How a nanobody fits a TetR-family regulator, trial by trial

The starting design was a 125-residue nanobody (VHH) that sat with all three CDR loops against a helical surface of a bacterial protein annotated as a TetR transcriptional regulator with a Firmicutes-type C-terminal domain. Every structure and every effect on binding described here was computed, not measured in an experiment.

Target sequence: MIEQFRNQELAQLHSRMNYDDILKFFAGMIEFMIREKILKKGNPELMAAQLALPVTAWINLCDREPSREEEAMGLIEKHVKQFFEIYKR

Starting nanobody: QVQLVESGGGSVQAGGSLRLSCVASGDTYLAFGLGWFRQAPGKEREGVAALDAFYNATYYADSVKGRFTVSLDNAKNTVYLQMNSLKPEDTALYYCAAGLIILRSRFRASRYKYWGQGTQVTVSA

Predicted complex (target, then binder):
């Protein structure tokens, strides 16, 4: 019972990490920023994937290997900064 | 370069309610971890509520679960803390904080790079 309950919680946690919802959110943010001339013109869905998917990968690394949290955080920060530097108008 | 400005603090009797607001401006795309912290006189700062905008998840300290609700209005770049059933123990200076991502350390202040000035909440018996 306790083990089965924990497995259900893990499955629910993974379903809350719905990549479609994450990508929709970031695509909307990026589309707005393109409209406001903050970012260069481009495909908002592809830019959202380029921004968000590596972040999810490093978060997943943290979950598997908690001792690497500071490493993952550093990579996420560098990646996000570089993304906006590349795409800023 | 995110600026945070809190408002909504004040004095209230025990059992009352207050709603804190935190308006974010600047490079808000650098702030997917949002948190509320509080510090009472003579005590260490503690995390109260956190919102992970990347995964759309909320977290609460045990002492406030069921009484406090954190939420985000993206259109206004404003984070809210609804505080119900207030107790004298909730008296503190409340800070809005933002960081890139909060991960597992959601109540660790060092995860939050940007901080507001604080708004005082006083709850009388």
């Amino acid at each position: 019972m306790i083990e089965q309950f924990r497995n259900q919680e893990l499955a629910q946690l993974h379903s809350r990490m719905n990549y479609d919802d994450i990508l929709k959110f970031f695509a909307g943010m990026i589309e707005f920023m393109i409209r406001e001339k903050i970012l260069k013109k481009g495909n908002p869905e592809l830019m959202a994937a380029q921004l968000a998917l590596p972040v999810t990968a490093w978060i997943n690394l943290c979950d598997r290997e908690p001792s690497r949290e500071e490493e993952a955080m550093g990579l996420i920060e560098k990646h996000v900064k570089q993304f906006f530097e590349i795409y800023k108008r | 370069q995110v600026q945070l400005v809190e408002s909504g603090g004040g004095s209230v009797q025990a059992g009352g309610s207050l709603r804190l607001s935190c308006v974010a401006s600047g490079d808000t795309y650098l702030a997917f971890g949002l948190g509320w912290f509080r510090q009472a006189p003579g005590k260490e700062r503690e995390g109260v509520a956190a919102l992970d905008a990347f995964y759309n998840a909320t977290y609460y300290a045990d002492s406030v679960k069921g009484r406090f609700t954190v939420s985000l209005d993206n259109a206004k770049n404003t984070v809210y803390l609804q505080m119900n059933s207030l107790k004298p123990e909730d008296t503190a200076l409340y800070y809005c904080a933002a960081g890139l991502i909060i991960l597992r350390s959601r109540f660790r202040a060092s995860r939050y790079k940007y901080w507001g000035q604080g708004t005082q909440v006083t709850v009388s018996a």

Numbering runs sequentially along each chain and follows no antibody scheme. In the binder's CDR1, Y29 rested on target M33 and F84, and F32 on target F25, F26 and M29. In CDR2, F54 lay among target I22, F26, A52, V55, T56 and I59, with Y55 alongside. CDR3 placed L100, I101 and L103 against target side chains, while R104, S105 and R111 made polar contacts with target E69. Each trial changed the parent sequence, meaning the best design up to that point, and every replacement below is in the binder.

Trial 1 made three replacements, I101->G, S105->D and R111->M, and the predicted outcome was a decline in binding. The variant could not be placed reliably, so its contacts are unknown. In the parent, I101 and R111 covered target M73, R111 paired with target E69 and E70, and S105 hydrogen-bonded to E69. Trading a positive charge for a negative one near those glutamates, while stripping away a hydrophobic side chain, plausibly hurt.

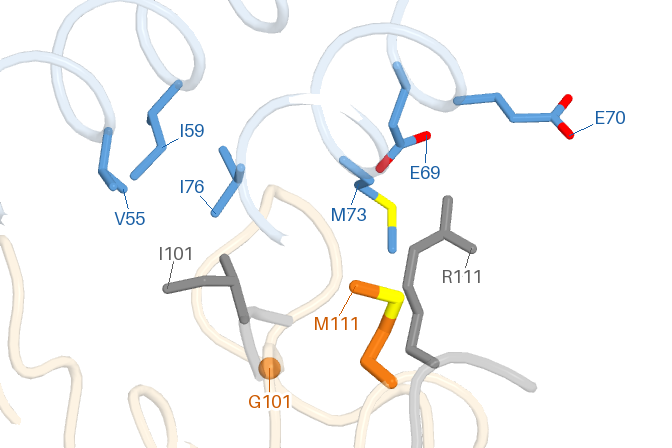
R111->M and I101->G near target E69, E70 and M73, with old side chains in gray, new ones in orange and target residues in blue. In every panel, a dashed line is a polar contact in that particular model; the discussion ignores those that don't recur across predictions.

After F54->A and S105->N in trial 2, modelled binding was reduced. Again there was no trustworthy structure. Alanine would leave most of the space between target I22, F26 and V55 empty, and asparagine might not reproduce serine's hydrogen bond to target E69. Either could have been responsible.

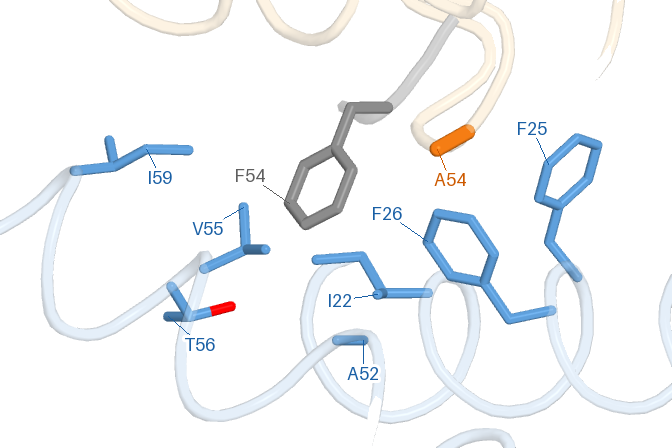
F54->A among target I22, F26, V55 and I59.

Trial 3 examined Y29->L with L100->N, and the computed result was a large loss relative to the parent sequence. The docking was uncertain. Y29 had offered a broad ring to target M33 and F84, and L100 had lain against target I76, E77 and V80. An amide at 100 would probably pay to shed its water without finding a good partner there.

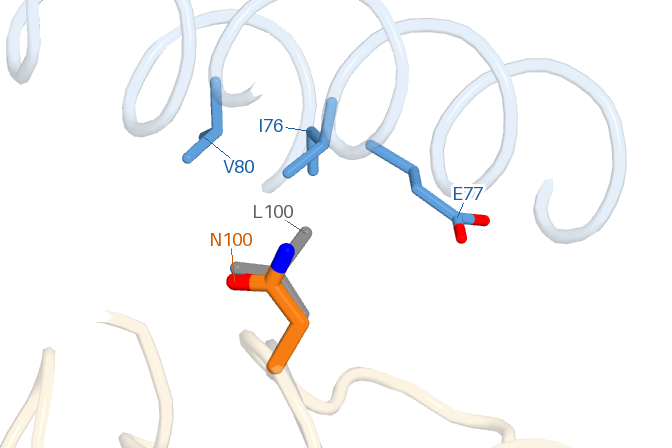
L100->N beside target I76, E77 and V80.

The Y55->T, L100->K form in trial 4 was predicted to grip the target far less tightly. No dependable arrangement emerged. Threonine lacks the reach tyrosine had toward target I22 and I59, and lysine put a charge where leucine had met target I76 and V80. The nearby target E77 apparently offered too little compensation.

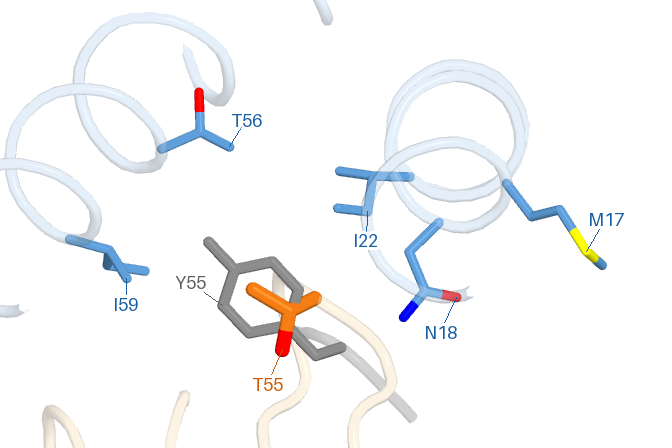
Y55->T near target I22, T56 and I59.

With Y55->F and I101->K in trial 5, the target was expected to find the binder a much looser partner. Its placement was again unresolved. Phenylalanine only removes a hydroxyl from the ring beside target I22 and I59, whereas lysine brings a charge to the hydrophobic contact with target M73. That makes the lysine the likelier culprit, though it was not tested alone.

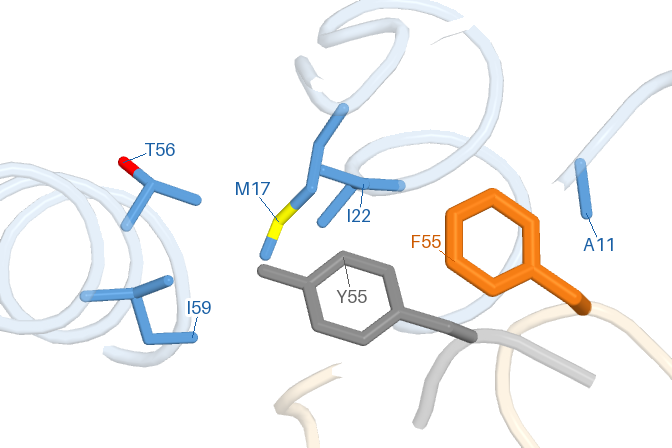
Y55->F near target M17, I22 and I59.

Trial 6 introduced Y29->G and S105->G, and predicted binding declined. G29 gave up the contacts with target M33 and F84, although binder L30 moved against target M29 and F84. G105 still hydrogen-bonded to target E69 through its backbone, but had no hydroxyl to offer. These substitute contacts seem to have fallen short, and the glycines may also have loosened both loops.

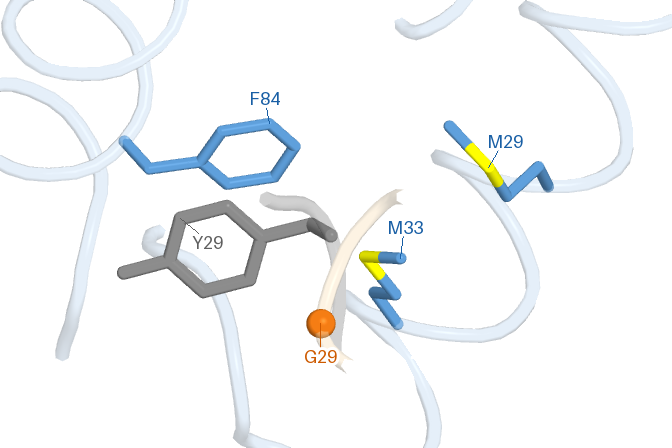
Y29->G beside target M29, M33 and F84.

Computed binding after F54->L, Y55->F and L103->F in trial 7 was reduced. L54 retained only target F26 from the pocket phenylalanine had filled, and F55 kept target I59 but lost I22. F103 stayed on I59 and exchanged target E69 for C62 and M73, while binder L100 slipped off target I76. The underfilled pocket at 54 looks like the main cost.

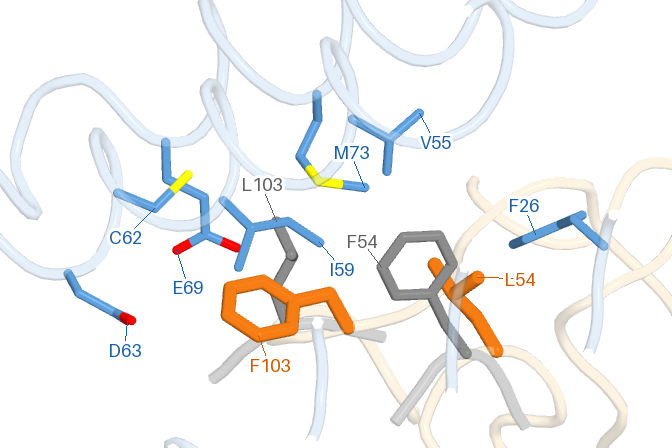
F54->L and L103->F with target F26, V55, I59, C62 and M73.

Trial 8 examined F32->L, A53->R and L100->V, and the predicted result was a gain over the parent sequence. L32 kept target F26 but released F25 and M29. R53 just grazed target F25, where alanine had made no lasting contact, and V100 held target E77 and V80 without I76. Contacts alone do not explain the gain, though smaller hydrophobic side chains may have let the loops seat better. All three replacements were carried forward.

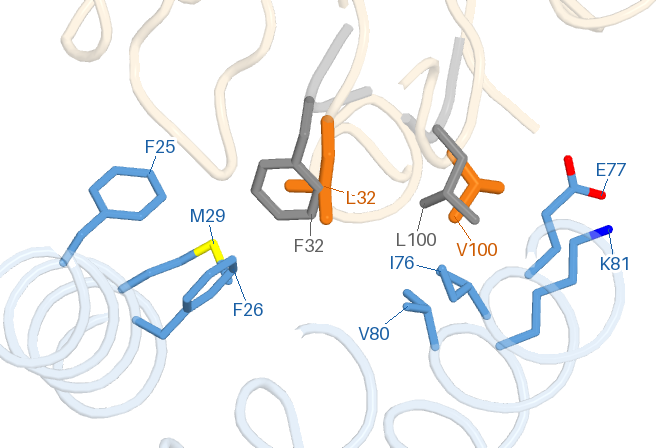
L100->V and F32->L with target F25, F26, E77 and V80.

The R104->G, R111->G form in trial 9 was modelled as gripping the target about as tightly as its parent. In that parent, R104 formed a salt bridge with target D63, and R111 formed one with target E70 while leaning on M73. Both bridges disappeared, but the G104 backbone hydrogen-bonded to target E69 and G111 faintly touched M73. Exposed salt bridges compete with water, which may be why these seemed dispensable. Neither replacement was kept.

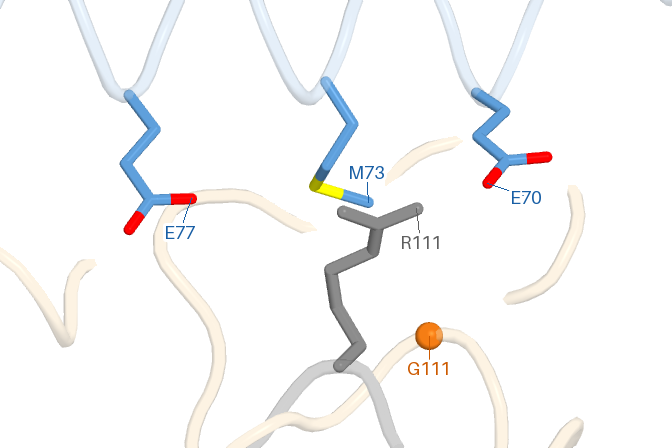
R111->G near target E70, M73 and E77.

With L32->V, F54->W and I101->F in trial 10, the binder became a much looser partner in the prediction. V32 no longer reached target F26. W54 kept target F26, A52 and V55 but lost I22, T56 and I59. F101 added target V55 and I59 to isoleucine's M73 and I76, and binder V100 lost target E77. Two enlarged side chains reaching for the same surface may have crowded each other.

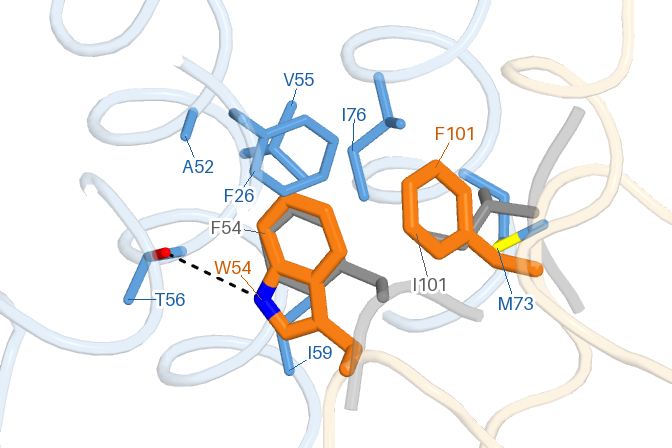
F54->W and I101->F around target F26, V55, I59 and M73.

Trial 11 made the replacements Y55->L and R104->K, and the computed outcome was an improvement. L55 only brushed target I59, where tyrosine had rested on both I22 and I59. K104 sat loosely near target C62, D63 and E69 in place of arginine's salt bridge, and binder K113 lost a salt bridge to target E77. The thinner contacts do not account for the result. This variant became the parent sequence.

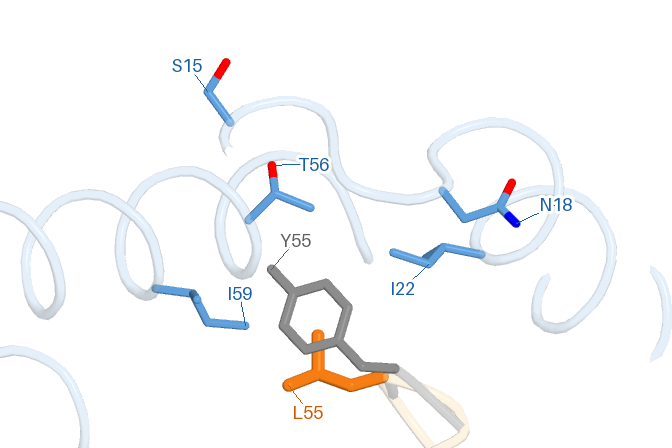
Y55->L near target N18, I22 and I59.

Predicted binding after L55->R and R111->G in trial 12 was improved. R55 settled against target I59, probably using the hydrocarbon part of its long side chain. G111 gave up the salt bridge to target E70 and most of the contact with M73. Binder L103 shifted from target I59 onto C62 and E69, and the K104 backbone gained a hydrogen bond to E69. CDR3 may have seated better, but R111->G had also been part of the neutral trial 9, so it cannot simply take the credit. Both replacements were retained.

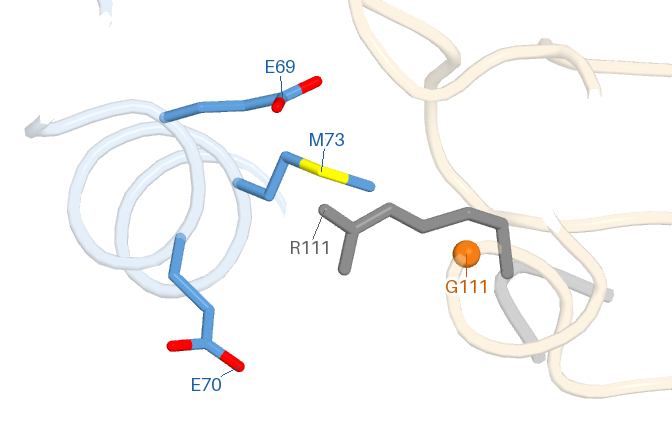
R111->G beside target E69, E70 and M73.

Trial 13 examined L30->F with V100->H, and the modelled result was a large loss. F30 left target K81 for M29 and F84, while H100 made no stable contact where valine had met target E77 and V80. Binder K104 also stopped lying against target E69. As with asparagine and lysine, a polar side chain at 100 seemed poorly suited to the surface around V80.

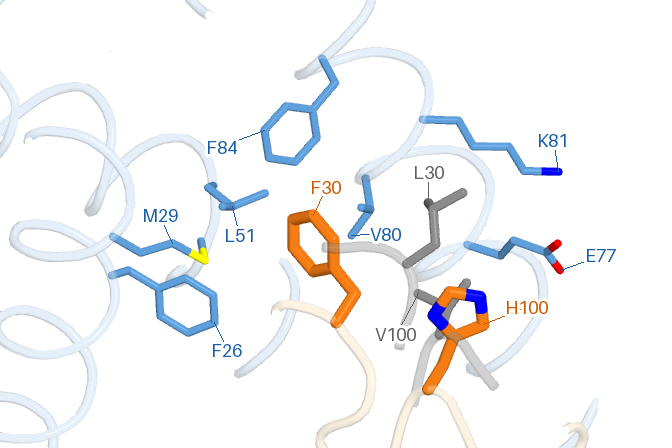
L30->F and V100->H with target M29, E77, V80, K81 and F84.

The R55->S, V100->N, I101->V form in trial 14 was predicted to hold the target far more weakly. Its position was too uncertain to read contacts from. Serine would struggle to reach target I59, asparagine made the contact with target V80 polar, and valine offered less surface to target M73 and I76. Any of these could have contributed.

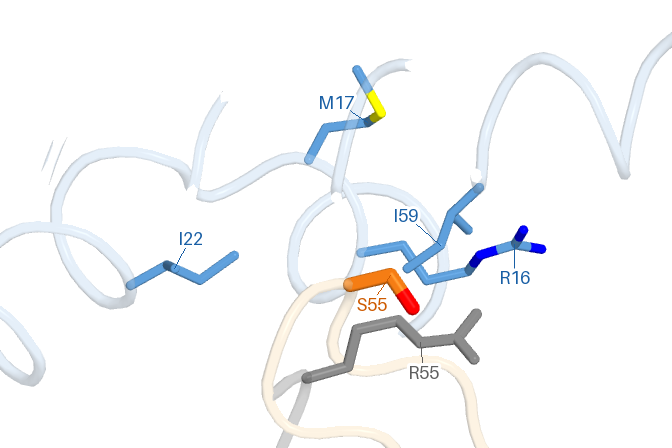
R55->S near target M17, I22 and I59.

With F54->W, L103->S and S105->L in trial 15, the binder was expected to be a much looser partner. This time tryptophan kept all of phenylalanine's contacts. S103, however, lost target C62 and E69, retaining only M73, and L105 lost serine's hydrogen bonds to E69. Binder Y29 left target M33, V100 left V80 and K104 lost its bridge to D63. New contacts from binder Y29 and L30 to target V80, and from R55 to D63, did not make up the difference. The CDR3 replacements therefore look more suspect than the tryptophan.

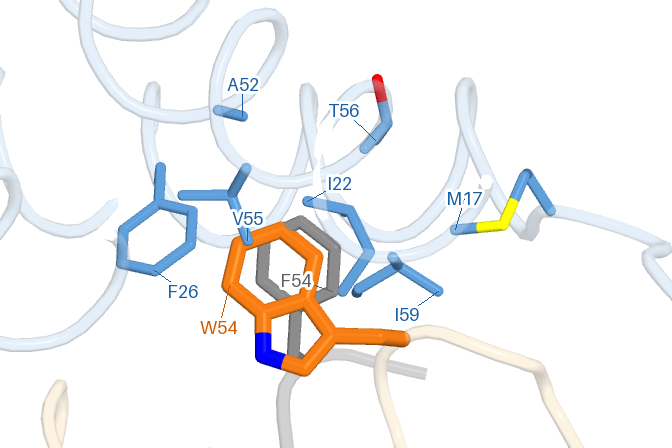
F54->W among target I22, F26, A52, V55, T56 and I59.

Trial 16 introduced I101->L and S105->D, and the predicted outcome was a steep decline. L101 kept target M73 and I76 and added I59, but D105 made no lasting contact, probably because its carboxylate was repelled by target E69. Binder L103 lost target C62, K104 lost its close fit against E69, and distant Y29 came off M33. That spread suggests a disturbance of the whole interface.

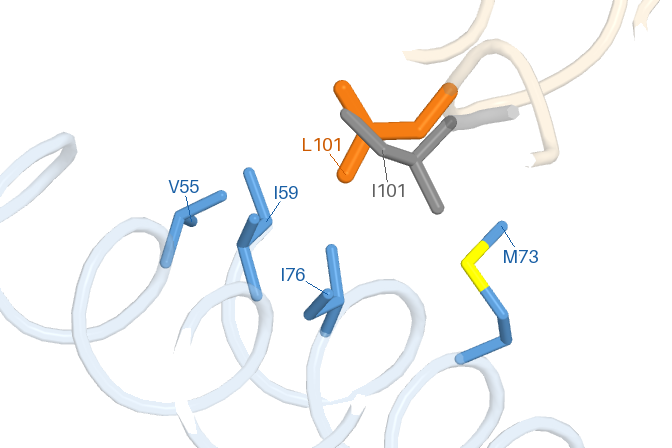
I101->L with target V55, I59, M73 and I76.

Computed binding after F54->L and V100->L in trial 17 was sharply reduced. L54 reached only target I22 and F26, and binder R55 lost target I59. L100 kept target E77 but exchanged V80 for I76. Binder L32 picked up target F25 and I101 picked up I59, without rescuing the variant. As in trial 7, leucine appeared too small for the pocket at 54.

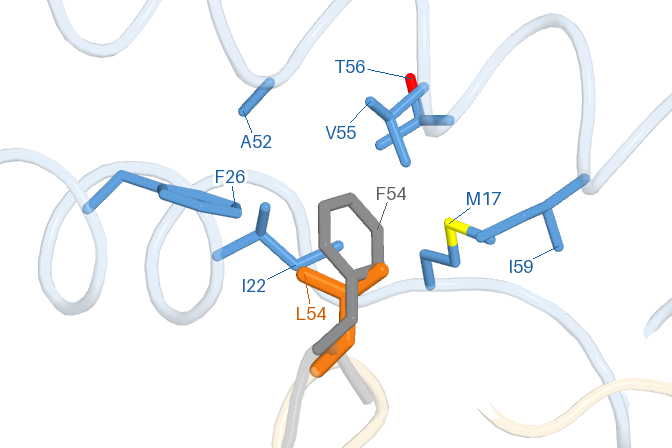
F54->L among target I22, F26, A52, V55 and I59.

The best design overall came from trial 12, with far better predicted binding than the start and a confidently modelled interface. It carried F32->L, A53->R, Y55->R, L100->V, R104->K and R111->G.

Final nanobody: QVQLVESGGGSVQAGGSLRLSCVASGDTYLALGLGWFRQAPGKEREGVAALDRFRNATYYADSVKGRFTVSLDNAKNTVYLQMNSLKPEDTALYYCAAGVIILKSRFRASGYKYWGQGTQVTVSA

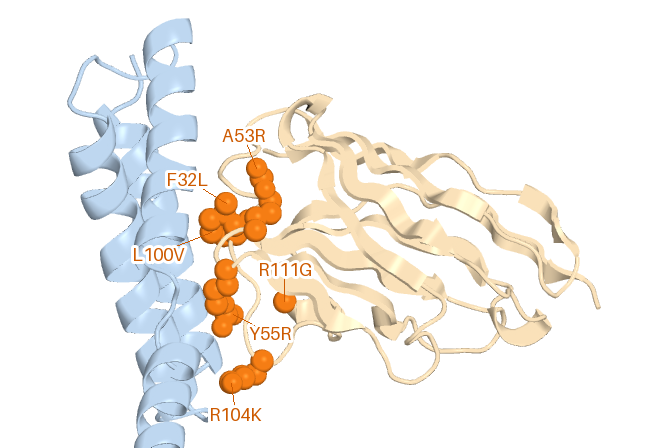
The whole final complex, with the target in pale blue, the binder in pale orange and side chains that differ from the start as orange spheres.

The predictions favor a hydrophobic center with a polar anchor at target E69, although replacements always came in groups, so each preference is an inference. Binder position 54 did best with phenylalanine filling the pocket between target I22, F26, A52, V55, T56 and I59. Moderate aliphatic side chains suited the surrounding positions: L32 on target F26, V100 on E77 and V80, I101 on M73 and I76, and L103 on C62, E69 and M73. Y29 on target M33 and F84 and L30 on K81 held the CDR1 edge.

At the polar end, the models favor serine at binder 105, hydrogen-bonding to target E69 along with the backbone of 104. Every variant that replaced that serine fared worse. Lysine at 104 reached target D63 and arginine at 55 suited I59, while the salt bridge from 111 appeared unnecessary. The predictions argue against shrinking 29 or 54, placing polar or charged residues at 100 or 101, putting an acid next to target E69, and adding bulk merely to make more contact.